# Nanobody substitutions against a phage head-tail adaptor

The target is a phage head-tail adaptor from Enterobacterales.

Target sequence: MRAGALRYRIKLYRPVISRDESGTEIVTVDYVTTVWAKAEALSHRKIRTADQQPVIEVQQFTVRPRADITINWLVEHQGRFFTVRTVDRNRPDRAIITTEADVQHDRV

Starting nanobody, numbered sequentially rather than by an antibody scheme: QLQLVESGGGLVQAGGSMRLSCAASRNTSNYAMGWHRQAPGKQRELVAKIILDVPKYADSVKGRFTISRDNTKNTVYLQMNSLKVEDTAVYYCAAKDMLTGESYWGQGTQVTVSS

Predicted complex (target, then binder):
């Protein structure tokens, strides 16, 4: 994969599950690293209906190959956070990360 | 089952300052935490949110309000400076689980800014 195609810096975060003193499950989120990525919006339209249905923004990030990123990791891109839903590693020279953000966290 | 309890509201003169607190019943590191407000006869609006350590603000409060969180105390703060009469509203703490999308709300605290 050509380096010039990776034009954005994105931050990667991993959820970490632990337990408190009472045995209650706690989820924290750890910064892992910042990498170069290609960023492509696949679906980002707001839909206003009588049903008030949520609008989901789907963003795809392409990075150099890495084995660690999985579902429920977070990606920060330009101050916005996206949750990893799939990771495609079929091509050996890249990882393609499909993510979602709930657009309603940007409004009431 | 996350519980949120707001405190710090009250009466303040225009130009004054006030700090709101939101105590959560457990760790909120995986939550988008935020403050919303609703004035009488208006729709509830986002004031500020914080995801991890990245804050965002409504244009109407930018430069005057500061959101922060202390994860050791499971508490989120809203520092409100240079208050205006139009900031009068009930302020709600909100949390959204970034993994599941589930939302939680506090009961609200009244902020009244008098001229």
């Amino acid at each position: 994969m050509r380096a010039g195609a990776l034009r954005y810096r994105i931050k990667l975060y991993r959820p970490v599950i632990s337990r408190d003193e009472s045995g209650t499950e706690i989820v924290t989120v750890d910064y892992v690293t910042t990498v170069w990525a290609k960023a492509e919006a696949l679906s980002h339209r707001k839909i206003r209906t009588a049903d008030q249905q949520p609008v989901i923004e789907v963003q795809q990030f392409t990075v150099r190959p890495r084995a660690d990123i999985t579902i429920n990791w977070l990606v920060e891109h330009q101050g916005r956070f996206f949750t990893v839903r799939t990771v495609d590693r079929n091509r050996p020279d890249r990882a393609i990360i499909t993510t979602e953000a709930d657009v309603q966290h940007d409004r009431v | 089952q996350l519980q949120l309890v707001e405190s710090g509201g009250g009466l303040v003169q225009a130009g004054g300052s006030m700090r709101l607190s939101c105590a959560a019943s457990r760790n909120t590191s995986n939550y988008a935490m935020g403050w919303h407000r609703q004035a009488p006869g208006k729709q509830r609006e986002l004031v500020a949110k914080i995801i991890l350590d990245v804050p965002k603000y409504a244009d109407s409060v930018k430069g005057r309000f500061t959101i922060s969180r202390d994860n050791t105390k499971n508490t989120v703060y809203l520092q409100m400076n240079s208050l205006k009469v139009e900031d009068t509203a009930v302020y709600y703490c909100a949390a959204k689980d970034m993994l599941t999308g589930e939302s939680y709300w506090g009961q609200g605290t009244q902020v009244t800014v008098s001229s």

All structures and binding effects here are computed predictions, not experimental findings.

## S29R

What is your best estimate: does S29R strengthen, weaken or preserve predicted binding relative to the starting design, our first reference?

Result: It weakens binding, by this prediction. Binder S29 in CDR1 rests against target T28, and with arginine the binder cannot be placed reliably. The long, charged side chain may be hard to accommodate there. The reference is unchanged.

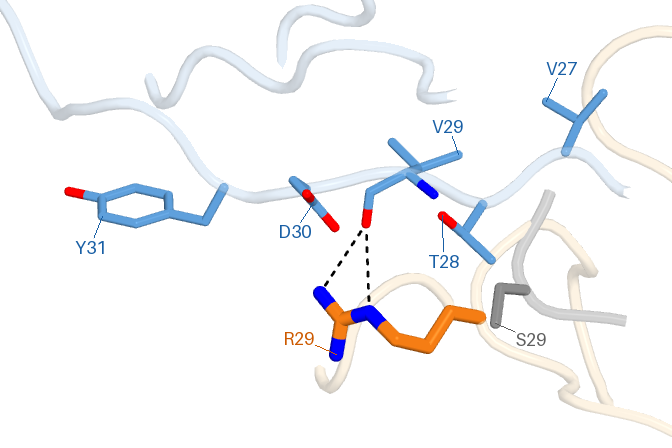
S29R near target V27, T28, V29, D30 and Y31, with the old side chain gray, the new one orange and target residues blue. Dashes in these pictures mark polar contacts in a single prediction; the text follows the consensus of the predictions, so the two can differ.

## L52I/K56F/M98N

Is L52I/K56F/M98N predicted to render the binder less effective at binding the target?

Result: Yes, less effective in the model. In the binder's CDR2, L52 contacts target Y13, V29 and F81, while K56 grazes target Q78, G79 and R80. Binder M98 in CDR3 meets target L74 and makes a backbone hydrogen bond to target T83. The variant has no dependable pose, so the cause is unclear, and it is dropped.

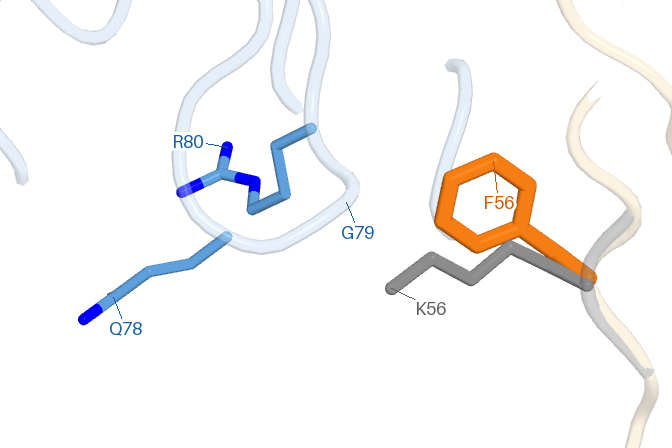
K56F, overlaid on the reference pose, near target Q78, G79 and R80.

## N30A

True or false: N30A would boost the binder's predicted affinity for the target.

Result: True, predicted affinity goes up. Both asparagine and alanine at this CDR1 position lie against target V27, and binder L99 gains a contact with target P15. A small nonpolar methyl group plausibly suits valine better than a polar amide does. This variant becomes the reference.

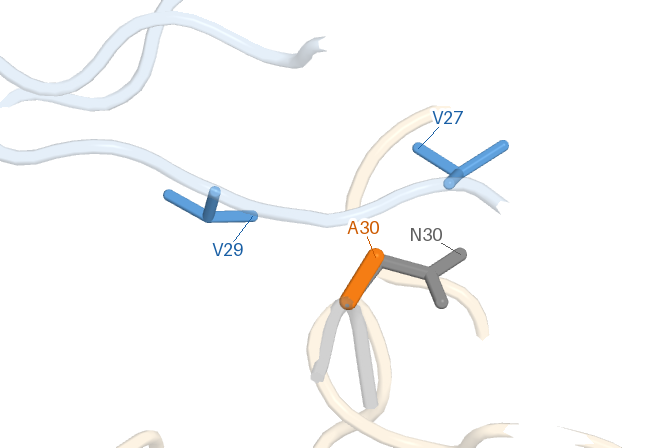
N30A beside target V27 and V29.

## L99N

Is L99N expected to increase the binder's affinity for the target?

Result: No; a large decrease is expected. Binder L99 in CDR3 nestles against target P15 and N72, with a backbone hydrogen bond to target R85. Asparagine leaves the binder's placement uncertain. It is similar in size but polar, which suggests that leucine's hydrophobic character matters. The reference keeps L99.

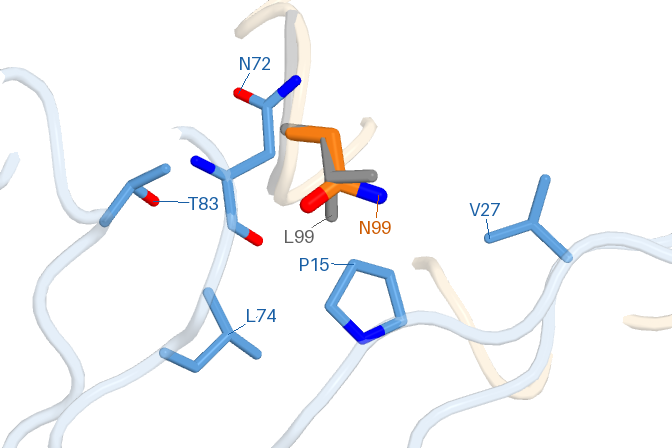
L99N, overlaid on the reference pose, near target P15, V27, N72, L74 and T83.

## L52F/V54I/K56N

In short, what is the expected effect of L52F/V54I/K56N on binding?

Result: It is expected to diminish binding greatly. In CDR2, binder L52 sits against target Y13, V29 and F81, binder V54 shares F81, and binder K56 skims target G79, R80 and V108. Enlarging both hydrophobic residues might crowd F81, but no reliable pose emerges to show this. The reference stands.

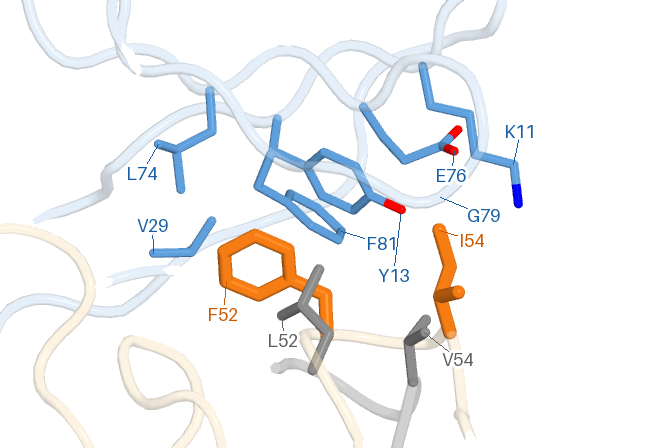
L52F and V54I near target Y13, V29, L74, G79 and F81.

## I51T/K56R/K96R

Would one expect the I51T/K56R/K96R variant to bind less well than the reference?

Result: No; far better binding is predicted. In CDR2, binder T51 keeps isoleucine's contact with target F81. Binder R56, where lysine only brushed the surface, hydrogen-bonds to the backbone of target Q78 and lies against target R80 despite their like charges. In CDR3, binder R96 still contacts target D102 and H105, although lysine's salt bridge to D102 is absent from this model.

Arginine's flat guanidinium group can both donate hydrogen bonds and stack, which may help at position 56, but no substitution can be credited alone. All three enter the reference.

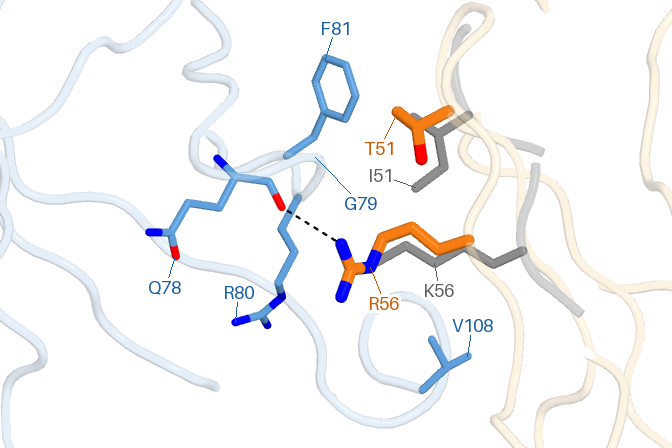
K56R and I51T with target Q78, G79, R80, F81 and V108.

## K49R

By your best estimate, does K49R strengthen, weaken or preserve modelled binding?

Result: It strengthens binding, by this computed estimate. Binder K49 in CDR2 contacts target H105 and forms a salt bridge with target D106. Arginine gives up the H105 contact, keeps the bridge and hydrogen-bonds to the backbone of target G79, probably because its broader tip can serve both partners. New contacts also join binder L46 to target D106, binder S103 to target H105, and binder W105 to target Q104. K49R is carried forward.

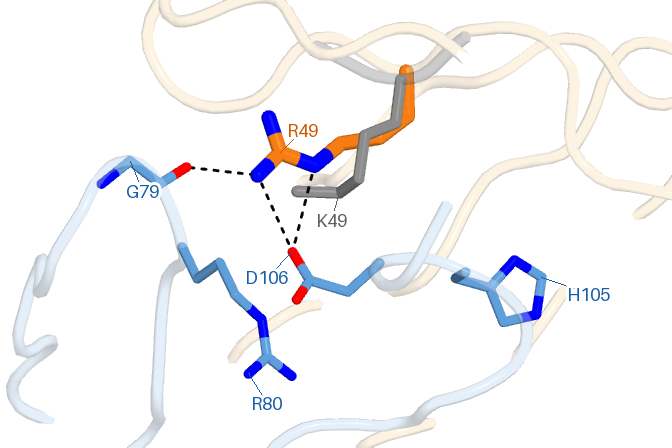
K49R among target G79, R80, H105 and D106.

## S103D

Does S103D render the binder less effective in the model?

Result: Yes, it is predicted to bind less effectively. Binder S103 in CDR3 hydrogen-bonds to target H105. Aspartate still touches H105 but loses that bond and brings a negative charge near target D102, a likely source of repulsion. Binder R49 gains contact with target H105, but the binder's framework residues H36 and L46 lose packing. The reference keeps S103.

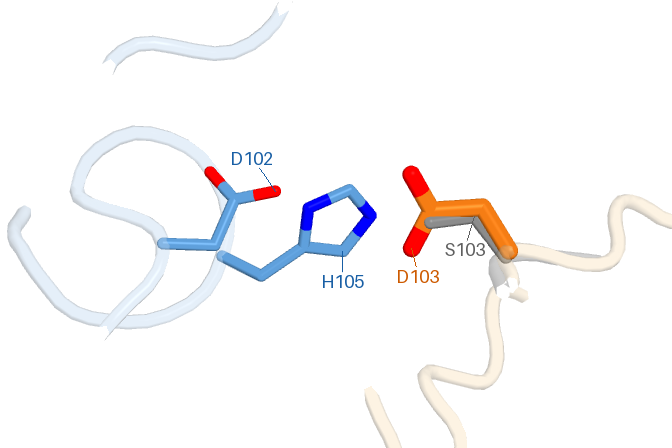
S103D beside target D102 and H105.

## L52I/R96G/L99V

True or false: L52I/R96G/L99V would boost the modelled affinity.

Result: False; modelled affinity goes down sharply. Binder I52 retains leucine's partners. In the current reference, binder R96 contacts target H105 and forms a salt bridge with target D102, despite the positive target R85 nearby; glycine merely grazes H105. Binder V99 keeps the backbone bond to target R85 and the contact with target N72 but no longer reaches target P15. The shorter side chains at 96 and 99 are plausible causes, though neither is isolated here. The variant is set aside.

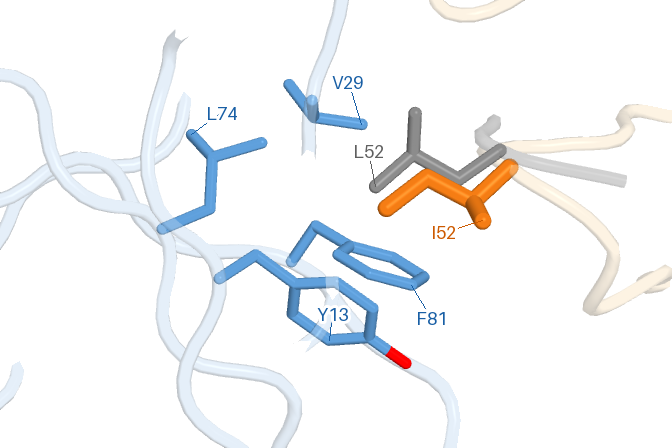
L52I among target Y13, V29, L74 and F81.

## T100S

Is T100S expected to increase affinity for the target?

Result: No; essentially no change is expected. Threonine and serine at this CDR3 position both make only glancing contact with target R85, so threonine's extra methyl group appears to contribute little. The reference keeps T100.

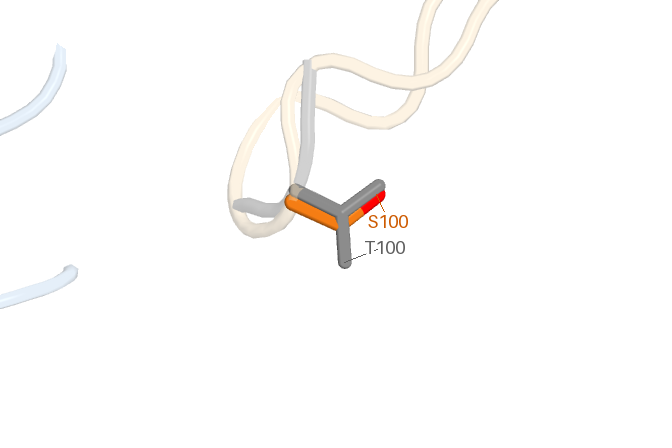
T100S, with no target residue close enough to be drawn.

## R49D

Briefly, what effect is R49D expected to have on binding?

Result: It is expected to diminish binding severely. Binder D49 touches target V108, and arginine's salt bridge to target D106 and hydrogen bond to target G79 are gone. The binder shifts, and its R56 loses the bond to target Q78. A short, negative side chain seems ill suited to a site beside another carboxylate. R49 stays in the reference.

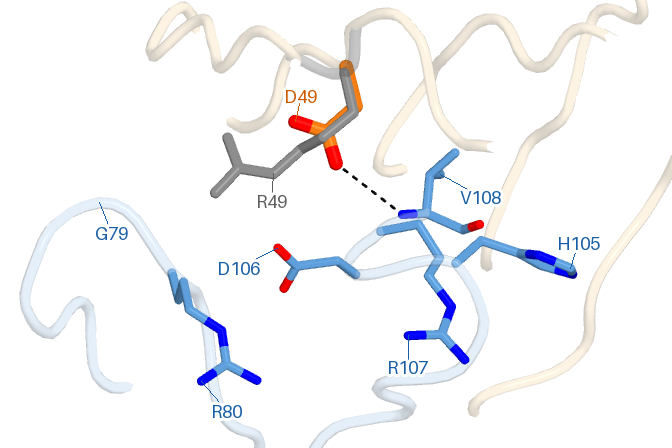
R49D near target G79, R80, H105, D106, R107 and V108.

## V54W

Is the V54W variant expected to bind the target less well than the reference?

Result: Yes, weaker binding is predicted. Binder V54 lies against target G79 and F81. Tryptophan keeps both and also reaches target K11 and E76, so the contacts alone do not explain the decline. Covering those charged residues with a bulky ring could carry a cost. The reference retains V54.

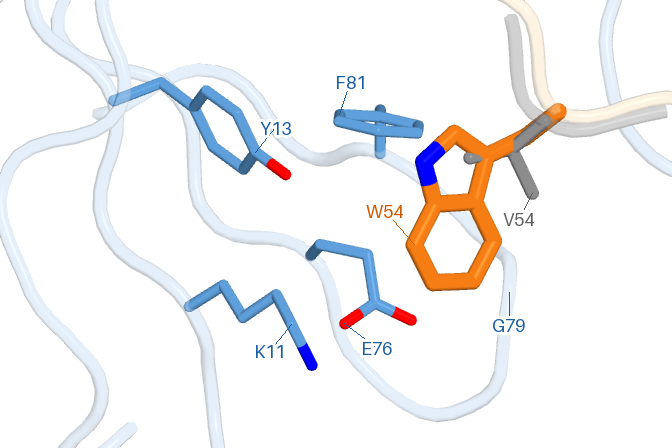
V54W with target K11, Y13, E76, G79 and F81.

## L52F

Would you estimate that L52F alone strengthens, weakens or preserves predicted binding?

Result: It weakens binding greatly, by this prediction. Binder F52 keeps leucine's contacts with target V29 and F81 but trades target Y13 for L74. Binder S29 leaves target T28 for a hydrogen bond to the backbone of target V27, and framework contacts with target Q104 and H105 disappear. The rigid ring appears to fit this hydrophobic patch less well than leucine, with effects spreading across the interface. L52 is retained.

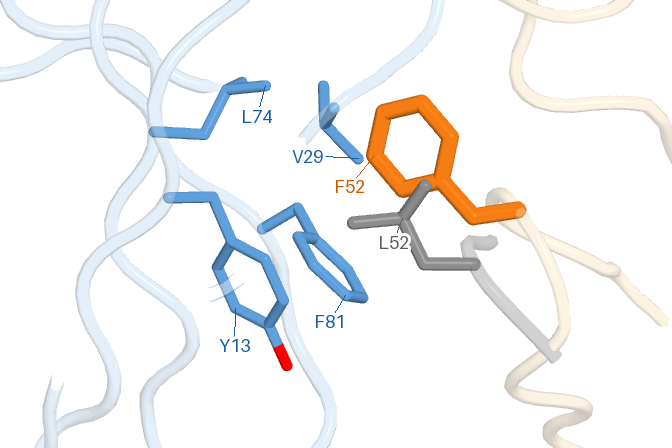
L52F among target Y13, V29, L74 and F81.

## R49E

Is R49E predicted to make the binder less effective at binding?

Result: Yes, far less effective in the model. The binder adopts a different pose, and its E49 finds no stable partner in place of target G79 and D106. Glutamate is longer than aspartate yet also fares badly, which points to charge as the main problem. The reference keeps R49.

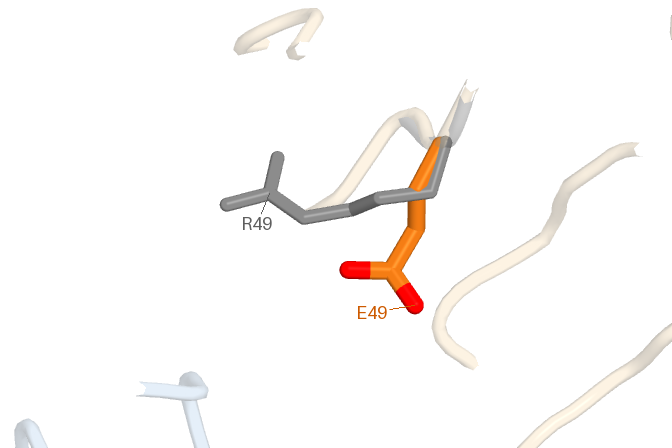
R49E, with the earlier binder overlaid on the new pose and no target residue near enough to draw.

## R56W

True or false: R56W would raise the binder's computed affinity.

Result: False; computed affinity goes down. Binder R56 hydrogen-bonds to the backbone of target Q78 and rests on target R80, whereas tryptophan only brushes target Q104. Binder H36 and L46 also lose contacts. A large, flat side chain is apparently no substitute for arginine's flexible reach and hydrogen bonding. R56 remains in the reference.

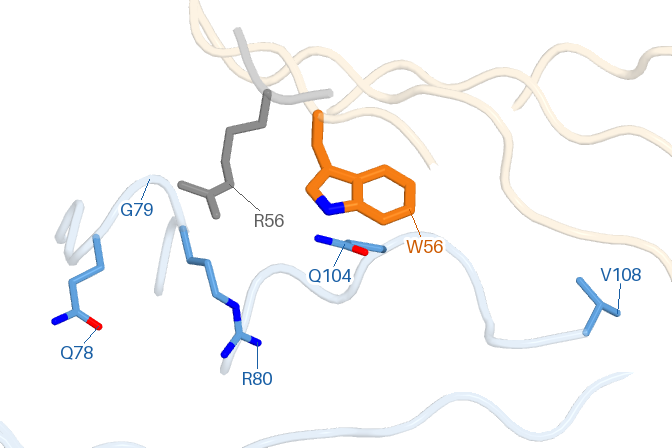
R56W with target Q78, G79, R80, Q104 and V108.

## A94Y

Is A94Y expected to increase the binder's affinity?

Result: No; a steep decrease is expected. Binder A94, at the base of CDR3, scarcely reaches target H105. Tyrosine packs against that histidine, but binder H36 loses target Q104, and binder L46 loses target H105 and D106. The ring may wedge this target segment away from the framework. The reference keeps A94.

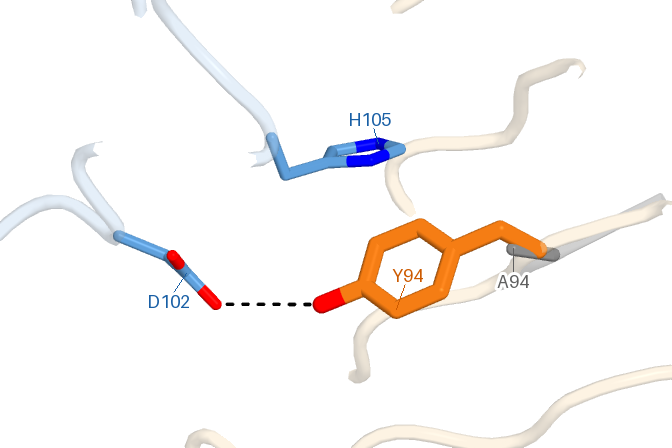
A94Y beside target D102 and H105.

## S29Y/T51L/R96T

What is the expected effect of S29Y/T51L/R96T?

Result: It is expected to diminish binding greatly. The substitutions span all three CDRs: binder S29 meets target T28, binder T51 meets target F81, and binder R96 pairs with target D102. Threonine cannot supply that salt bridge, and tyrosine may be too bulky at 29, but without a trustworthy pose these remain guesses. None is carried forward.

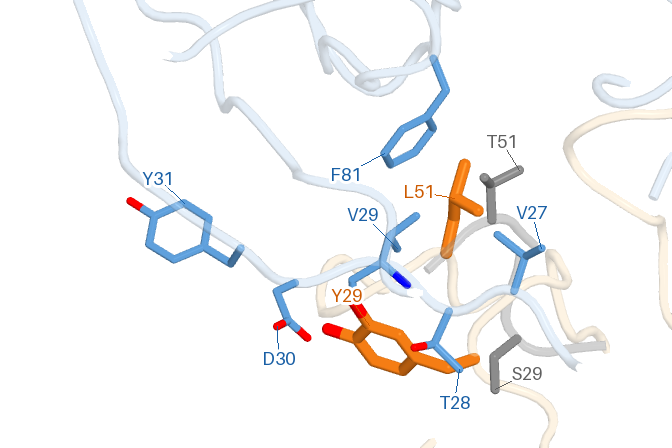
S29Y and T51L near target V27, T28, V29, D30, Y31 and F81.

## S29N/A58L/S103R

Would one expect the S29N/A58L/S103R variant to bind less well than the reference?

Result: Yes, much weaker binding is predicted. Binder N29 keeps target T28 and adds a hydrogen bond to the backbone of target V29, while binder L58 loses alanine's faint contact with target V108. Binder R103 leaves target H105 for V108 and the backbone of R107.

The binder shifts, gaining contacts around target V108 but losing others at target I26, Q104 and H105. The new interactions apparently do not repay the losses, though each substitution's share is unknown. The reference stands.

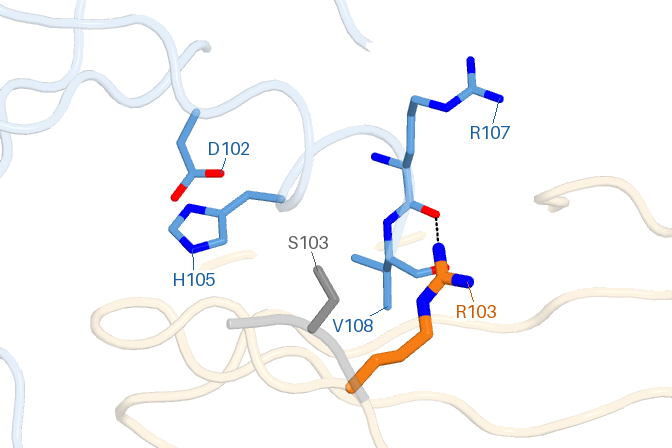
S103R near target D102, H105, R107 and V108.

## N30A/K49R/I51T/K56R/K96R

The best design overall carries N30A/K49R/I51T/K56R/K96R. It is predicted to bind far better than the starting nanobody, and its interface is modelled with confidence.

Final sequence: QLQLVESGGGLVQAGGSMRLSCAASRNTSAYAMGWHRQAPGKQRELVARITLDVPRYADSVKGRFTISRDNTKNTVYLQMNSLKVEDTAVYYCAARDMLTGESYWGQGTQVTVSS

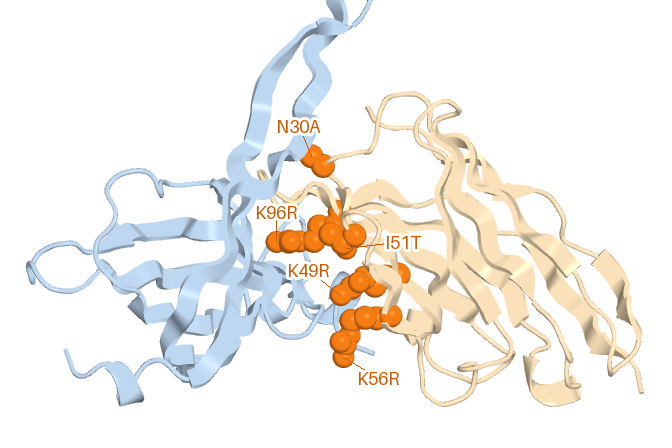
The whole final complex, with the target pale blue, the binder pale orange and side chains that differ from the start as orange spheres.

## What this target wants from a binder

The predictions favor positive side chains opposite the target's acidic residues: binder R49 at target D106 and binder R96 at target D102. They also favor arginine at binder 56, which bonds to the backbone of target Q78 much as R49 does at target G79. The evidence is clearest at 49, where arginine outranks lysine and both acidic residues do far worse.

For packing, the predictions favor modest aliphatic side chains: binder A30 on target V27, binder L52 and V54 around target F81, and binder L99 on target P15 and N72. Binder S29, T51 and M98 meet target T28, F81 and L74 respectively, although positions 51 and 98, like 96, are only varied in combination. Small residues at binder 94 and 103 appear to let framework H36, L46 and W105 lie against the target's Q104 to V108 segment, with S103 bonding to target H105. Binder position 100 accepts threonine or serine.

The predictions argue against negative charge at binder 49 or 103, asparagine at 99, arginine at 29, and the aromatic side chains tried at 52, 54, 56 and 94. They reward substitutions that add to the existing interface while leaving the binder seated in place.